Biochemist: This site on the ribonuclease P protein component from Porphyromonas mixes exposed hydrophobic side chains with lysines and arginine. How does a nanobody cover the greasy parts while accommodating the charges?

The target sequence is MSKATFPKSQRLYLNSHKERVFSSRTGFVAYPFKVVYACGKEVDMLAPVELLVSVPKKRLKHAVDRNLVKRRTKEAYRLHKNELLAQAEKSFGLLVAFLYIGDGISSYSAIEQGVKKALRKLTEVCRSLERKEETE

The starting nanobody is QVQLQESGGGLVQPGGSLRLSCAASGSSYRFSLNGWYRQTPGNQRELVATIEDDGDTNYADSLKGRFTISRENAENTVYLQMNSLKPEDTAIYYCKYIVFKRPLRSYDYWGQGTQVTVSS

This is the structural model for those sequences.
Amino acid sequence: MSKATFPKSQRLYLNSHKERVFSSRTGFVAYPFKVVYACGKEVDMLAPVELLVSVPKKRLKHAVDRNLVKRRTKEAYRLHKNELLAQAEKSFGLLVAFLYIGDGISSYSAIEQGVKKALRKLTEVCRSLERKEETE
Amino acid sequence: QVQLQESGGGLVQPGGSLRLSCAASGSSYRFSLNGWYRQTPGNQRELVATIEDDGDTNYADSLKGRFTISRENAENTVYLQMNSLKPEDTAIYYCKYIVFKRPLRSYDYWGQGTQVTVSS
């Protein structure tokens, strides 16, 4: 298995980019995550997909636990992101937030299953946007 | 505000079955996630099962296919079918409802809990 990376360009950190996602009404559940996304049209995208993982204090009181979930989520993303990145590159790209909605610390297996479902759905979104992009 | 009412708990012999139900009232009709949790003496609440808006379900690994979560369309009622019950399933079972009033902000509602006791 090649070592997957998660470079800074693939992280959603710029305030203007985060505002696009925070105001978005477009998303879905892929337990243990709520996924919210926005199209990268007219955005100076740093990468085809920019991802933020948010683990609220109301879900996990202790910072060490929140960091564990973030780490597991990012690891699963690193391992499974390639099809989504390839598809997003053919369109305007996506700005994405994963919001943790689990109670307690989800196992790596549960987190991986949720991430894989999220990535499949996001890939479908990119395919839909690619078709709209071509007709405009 | 959302109010949740669990029912269906009680005393059952090992190997028996129970069907828990959770009816929600007063909900703002927005996408939500429904789940069942349980709490045994001396432990924190643990996830039993969830059902998502698209009908996908998730189960705690330890349940080995003995429990089934389902949802009745249009009634906002969630069920937990528990089969092949064992003494270790004895717990207070809680229904949980997650409402998203804002894209990245969830609100959790919990039922009062219903006791399930499996005695040999």

Structural biologist: The structures are modelled, so every binding effect is a prediction. Numbering runs sequentially along each chain, not by an antibody scheme, and residues belong to the binder unless assigned to the target. Each design modifies the template, the best sequence so far.

Biochemist: Leu33 rests against target Tyr31, Asp56 and Lys96 pair with target Lys117 and Asp103, and Ser106 hydrogen-bonds to target Lys58 and Arg59. Is binding enhanced by Leu33Trp, Asp56Trp, Lys96Asp and Ser106Ala?

Structural biologist: No, predicted binding is greatly diminished, with no reliable placement of the nanobody. Removing salt-bridge partners and setting an acid beside target Asp103 are plausible causes.

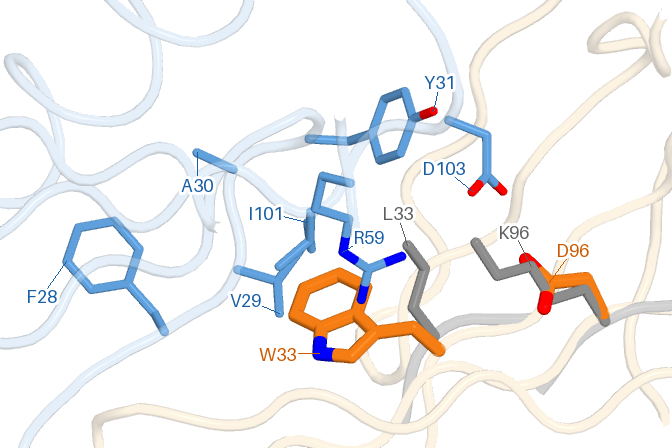
Leu33Trp and Lys96Asp are overlaid on the template's pose near target Tyr31 and Asp103, with old side chains gray, new ones orange and target residues blue. Dashes in these pictures mark polar contacts in a single prediction; the text counts only contacts that most of the models share.

Biochemist: Phe100 contacts target Lys34 and Ile101, while Leu104 meets target Phe22, Val36 and Ala97. Do Phe100Tyr and Leu104Ile reduce the hold?

Structural biologist: Yes, the predicted hold is much reduced, and the binding arrangement becomes uncertain. An added hydroxyl or a shifted branch may fit this surface poorly.

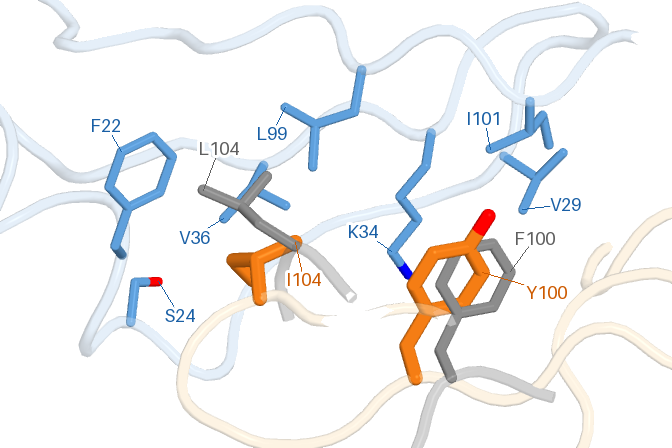
Leu104Ile and Phe100Tyr appear with target Phe22, Lys34, Val36 and Ile101.

Biochemist: Thr50 lies against target Tyr31, Phe100 keeps those same partners, and Asp53 and Tyr107 graze target Val29 and Lys58. Would Thr50Arg, Asp53Gly, Phe100Val and Tyr107Gly compromise the hold?

Structural biologist: Yes, it is predicted to weaken. Arg50 retains its neighbour and Arg102 gains contacts, though near the like charge of target Arg25. Val100 misses target Ile101, and Pro103 leaves target Ser24 and Val36, suggesting poorer packing by the CDR3 loop.

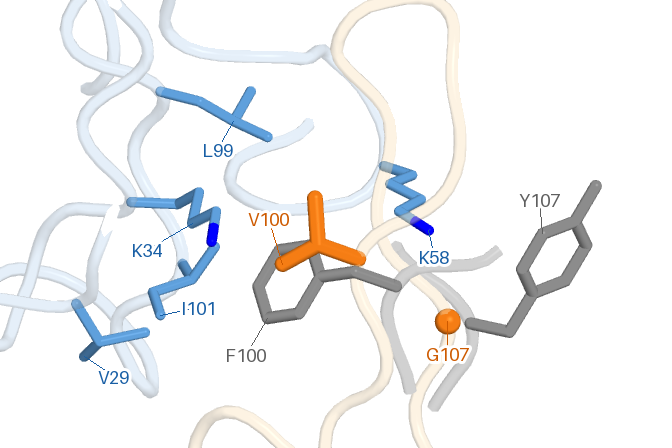
Phe100Val and Tyr107Gly appear with target Lys34, Lys58 and Ile101.

Biochemist: Leu33 and Asn58 touch target Tyr31, while Ser106 bonds to target Lys58 and Arg59 and Tyr107 brushes that lysine. Would the nanobody bind better or worse after Leu33Tyr, Asn58Glu, Ser106Arg and Tyr107Gln?

Structural biologist: Far worse, by prediction. No dependable complex emerges, but Arg106 could be crowded and repelled by those basic target residues.

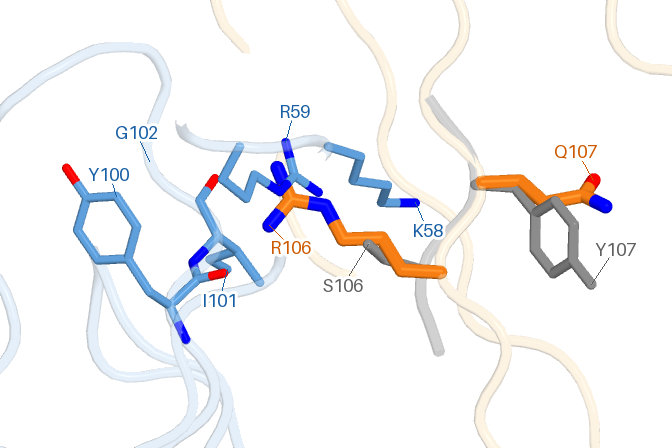
Ser106Arg and Tyr107Gln are overlaid on the template's pose near target Lys58 and Arg59.

Biochemist: Is binding worse or better with Leu33Arg and Asp56Ser, which replace partners of target Tyr31 and Lys117?

Structural biologist: Much worse in the model, which settles on no trustworthy pose. Arginine probably brings charge into a hydrophobic contact, and serine cannot form a salt bridge.

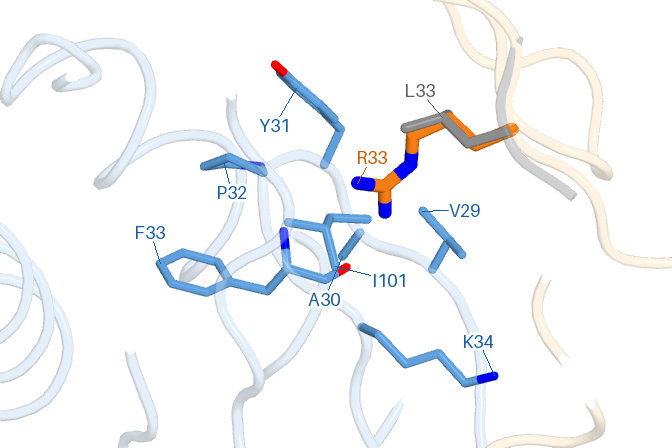
Leu33Arg is overlaid on the template's pose near target Val29 and Tyr31.

Biochemist: Phe31 grazes target Val29. Glu52 touches target Val29 and Tyr31, bonds to the latter's backbone and pairs with target Lys117. Do Phe31Leu and Glu52Asn enhance binding?

Structural biologist: No, predicted binding is essentially unaltered, so the starting template stays. Leu31 reaches target Gly27 and Asn52 bonds to the target Val29 backbone, perhaps offsetting the salt bridges that positions 52 and 54 lose with target Lys117.

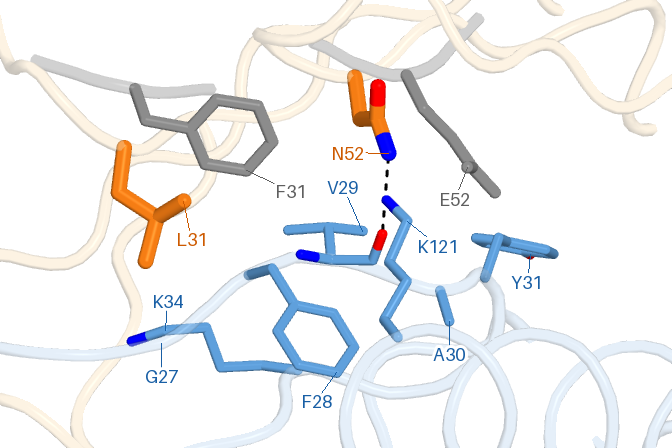
Glu52Asn and Phe31Leu appear with target Gly27, Val29 and Tyr31.

Biochemist: Arg30 has no stable contact, while Phe31 and Arg105 skim target Val29 and Leu99. Do Arg30Ser, Phe31Ile and Arg105Glu reduce the hold?

Structural biologist: No, the predicted hold becomes far firmer, making this the template. Ile31 nestles against target Gly27, Phe28 and Lys34, and Pro103 gains target Phe22 and Ser23. Isoleucine may fit the strands better, and shedding positive charge may suit this basic protein, but neither effect is isolated.

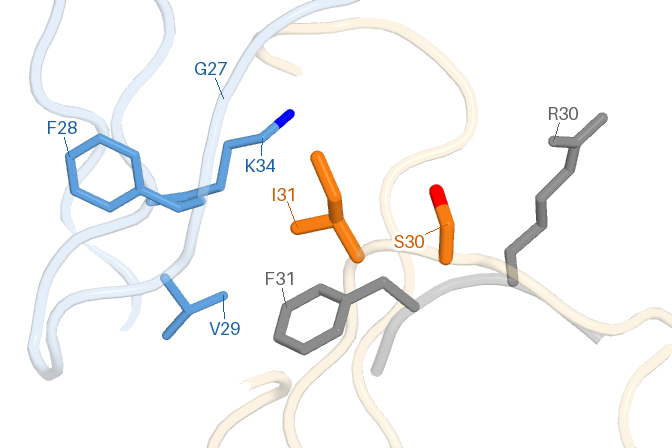
Phe31Ile and Arg30Ser appear with target Gly27, Phe28 and Lys34.

Biochemist: Ile98 lightly contacts target Arg59 and Ile101, as Tyr107 does target Lys58. Would Ile98Val and Tyr107Glu compromise the hold?

Structural biologist: Unlikely; it is predicted to tighten, and both substitutions carry forward. Val98 and Glu107 only graze target Arg59 and Lys58, so contacts don't explain the gain. Longer-range attraction to the glutamate might contribute.

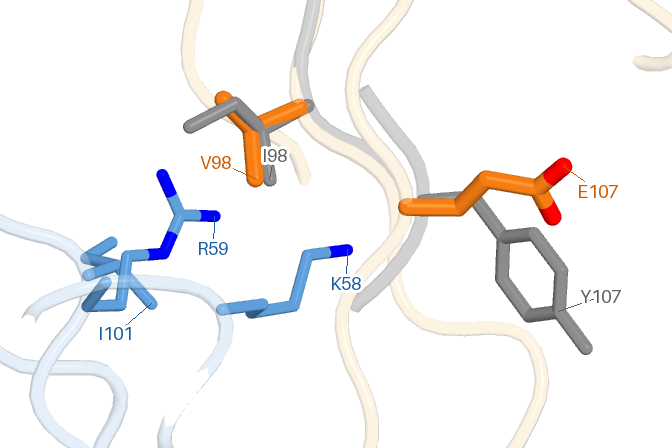
Ile98Val and Tyr107Glu appear with target Lys58, Arg59 and Ile101.

Biochemist: Glu52 engages target Val29, Tyr31 and Lys117, and Ser106 still bonds to target Lys58 and Arg59. Would binding be better or worse after Glu52Asp and Ser106Thr?

Structural biologist: Far worse, the prediction says. Asp52 keeps the salt bridge but loses the bond to target Tyr31, while Thr106 retains both partners. Ile31 loses its packing, so these small changes may shift the nanobody's seating.

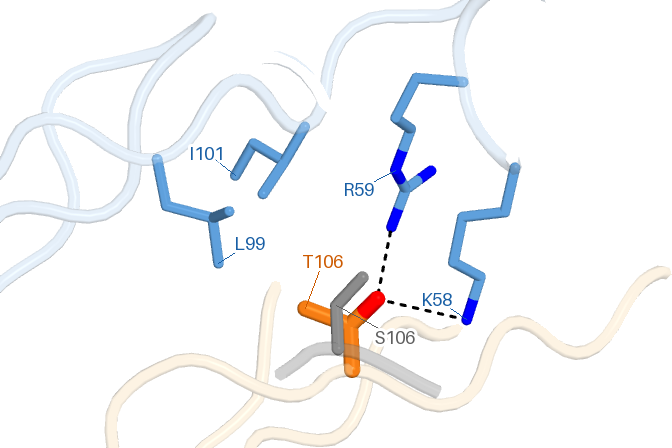
Ser106Thr appears with target Lys58 and Arg59.

Biochemist: Asp56 pairs with target Lys117, and Ser106 has those same hydrogen bonds. Is binding worse or better with Asp56Phe and Ser106Asn?

Structural biologist: Predicted binding is much worse. Phe56 touches the lysine without balancing its charge, and Asn106 keeps only its backbone bond to target Lys58. Either polar loss could matter.

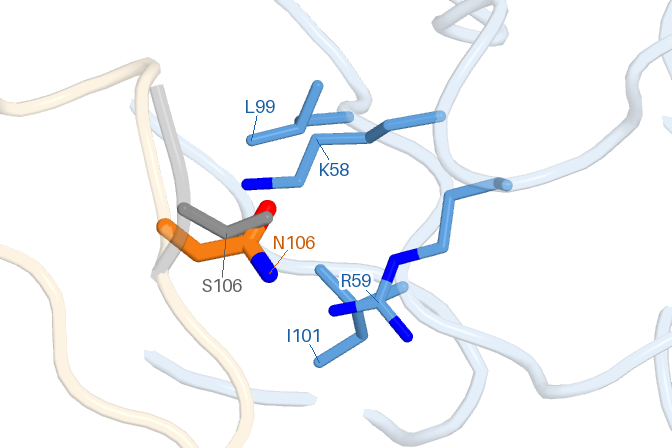
Ser106Asn appears with target Lys58 and Arg59.

Biochemist: Ser32 brushes target Val29, Glu52 engages target Val29, Tyr31 and Lys117, and Asn34 and Lys101 lack lasting contacts. Is binding enhanced by Ser32Asn, Asn34Thr, Glu52Asn and Lys101Pro?

Structural biologist: Yes, predicted binding is enhanced, and this becomes the template. Asn52 again bonds to the target Val29 backbone, while the others gain no contacts. Since the earlier Asn52 design is neutral, its companions may matter, perhaps with proline stiffening CDR3.

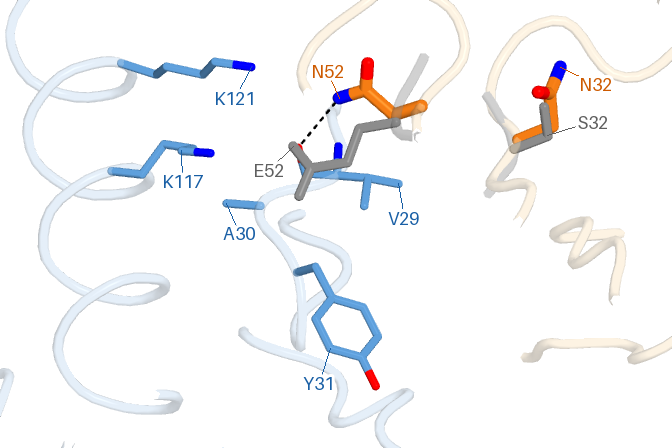
Glu52Asn and Ser32Asn appear with target Val29, Tyr31 and Lys117.

Biochemist: Ser28, Tyr29, Asp53 and Val99 make no persistent target contact. Do Ser28Ile, Tyr29Gly, Asp53Ser and Val99Ser reduce the hold?

Structural biologist: No, the computed hold is about the same, and the template stays. The replacements also sit outside the interface, probably explaining the tolerance.

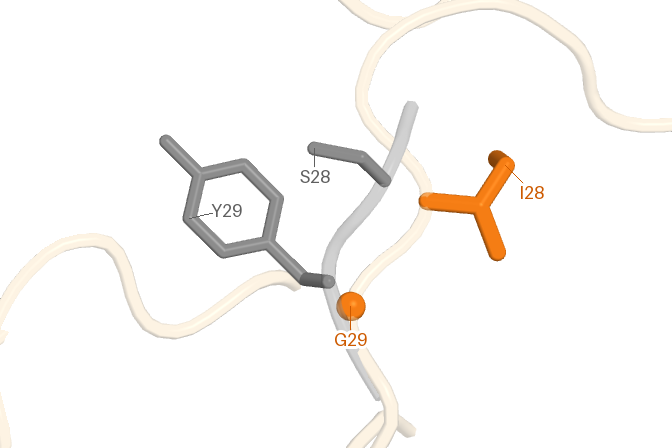
Ser28Ile and Tyr29Gly appear with no target residue close enough to draw.

Biochemist: Leu33 now covers target Val29 and Tyr31, and Leu104 covers target Phe22, Val36 and Ala97. Would Leu33His and Leu104Ala compromise the hold?

Structural biologist: Yes, severely, by prediction. His33 adds target Ile101, but Leu47, Thr50 and Asn58 lose target Tyr31, and Ala104 reaches only target Phe22. Both hydrophobic patches seem less well covered.

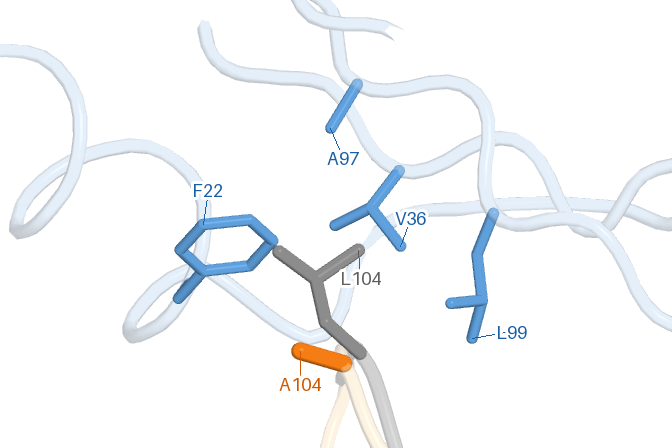
Leu104Ala appears with target Phe22, Val36 and Ala97.

Biochemist: Ile31 contacts target Gly27 and Lys34, and Leu104 fills that same patch. Would the nanobody bind better or worse after Ile31Leu and Leu104Pro?

Structural biologist: Far worse in the model. Leu31 trades target Gly27 for Thr26, while Pro104 trades target Val36 and Ala97 for Leu99. Phe100 and Pro103 also lose contacts, suggesting a distorted loop.

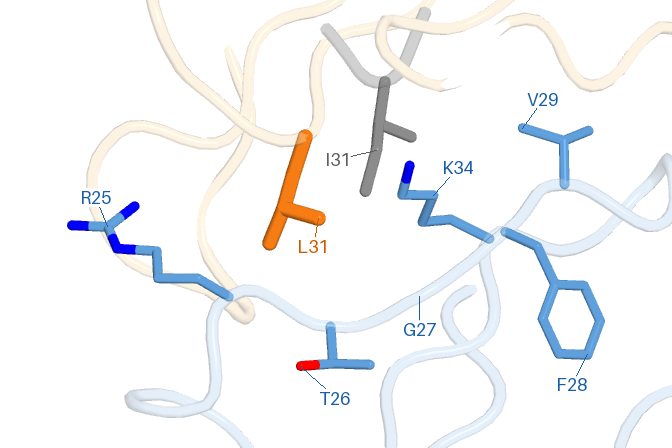
Ile31Leu appears with target Thr26, Gly27 and Lys34.

Biochemist: Asn52 bonds to target Val29, while Asp54, Asp56 and Asp108 pair with target Lys121, Lys117 and Arg59. Is binding worse or better with Asn52Ile, Asp54His, Asp56Gly and Asp108Gln?

Structural biologist: Predicted binding is much worse, with no credible arrangement. Stripping away the acids probably sacrifices charge complementarity, though isoleucine also lacks asparagine's hydrogen-bonding amide.

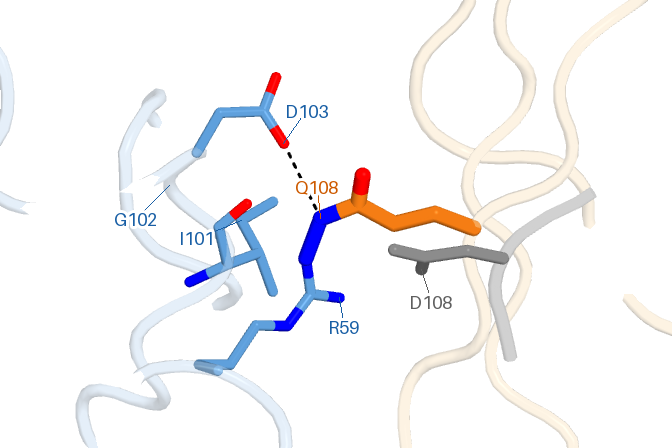
Asp108Gln appears with target Arg59 and Asp103.

Biochemist: Which design comes out best overall?

Structural biologist: The template carrying Arg30Ser, Phe31Ile, Ser32Asn, Asn34Thr, Glu52Asn, Ile98Val, Lys101Pro, Arg105Glu and Tyr107Glu. It is predicted to bind far better than the start, with a confidently modelled interface.

Its sequence is QVQLQESGGGLVQPGGSLRLSCAASGSSYSINLTGWYRQTPGNQRELVATINDDGDTNYADSLKGRFTISRENAENTVYLQMNSLKPEDTAIYYCKYVVFPRPLESEDYWGQGTQVTVSS

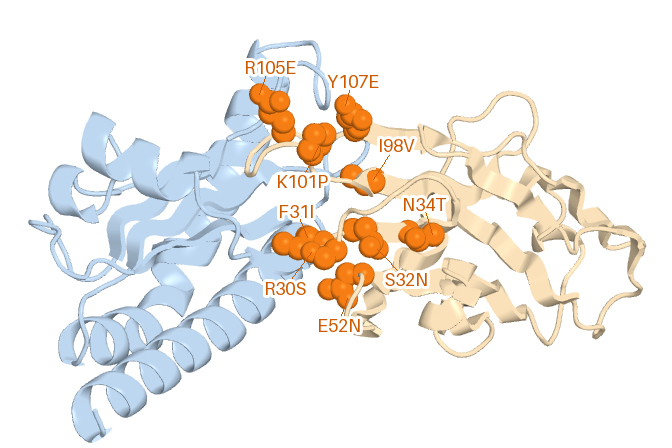
The final complex shows the target in pale blue and the binder in pale orange, with side chains that differ from the start as orange spheres.

Biochemist: What does this target want from a binder?

Structural biologist: The predictions favor closely fitted hydrophobic side chains over its strands: Ile31 at target Gly27 and Lys34, Leu33 at target Val29 and Tyr31, Phe100 reaching target Leu99 and Ile101, and Pro103 and Leu104 over target Phe22 and Val36.

Around these, they favor acids at 54, 56 and 108 facing target Lys121, Lys117 and Arg59, with Tyr37 and Lys96 meeting target Asp103. Asn52 supplies a hydrogen bond to the target backbone, and little Ser106 fits beside target Lys58 and Arg59.

They argue against bulky or charged replacements at 33, reshaping 100 or 104, enlarging 106 and removing the paired acids. Because every design changes several residues together, each single-position preference remains an inference.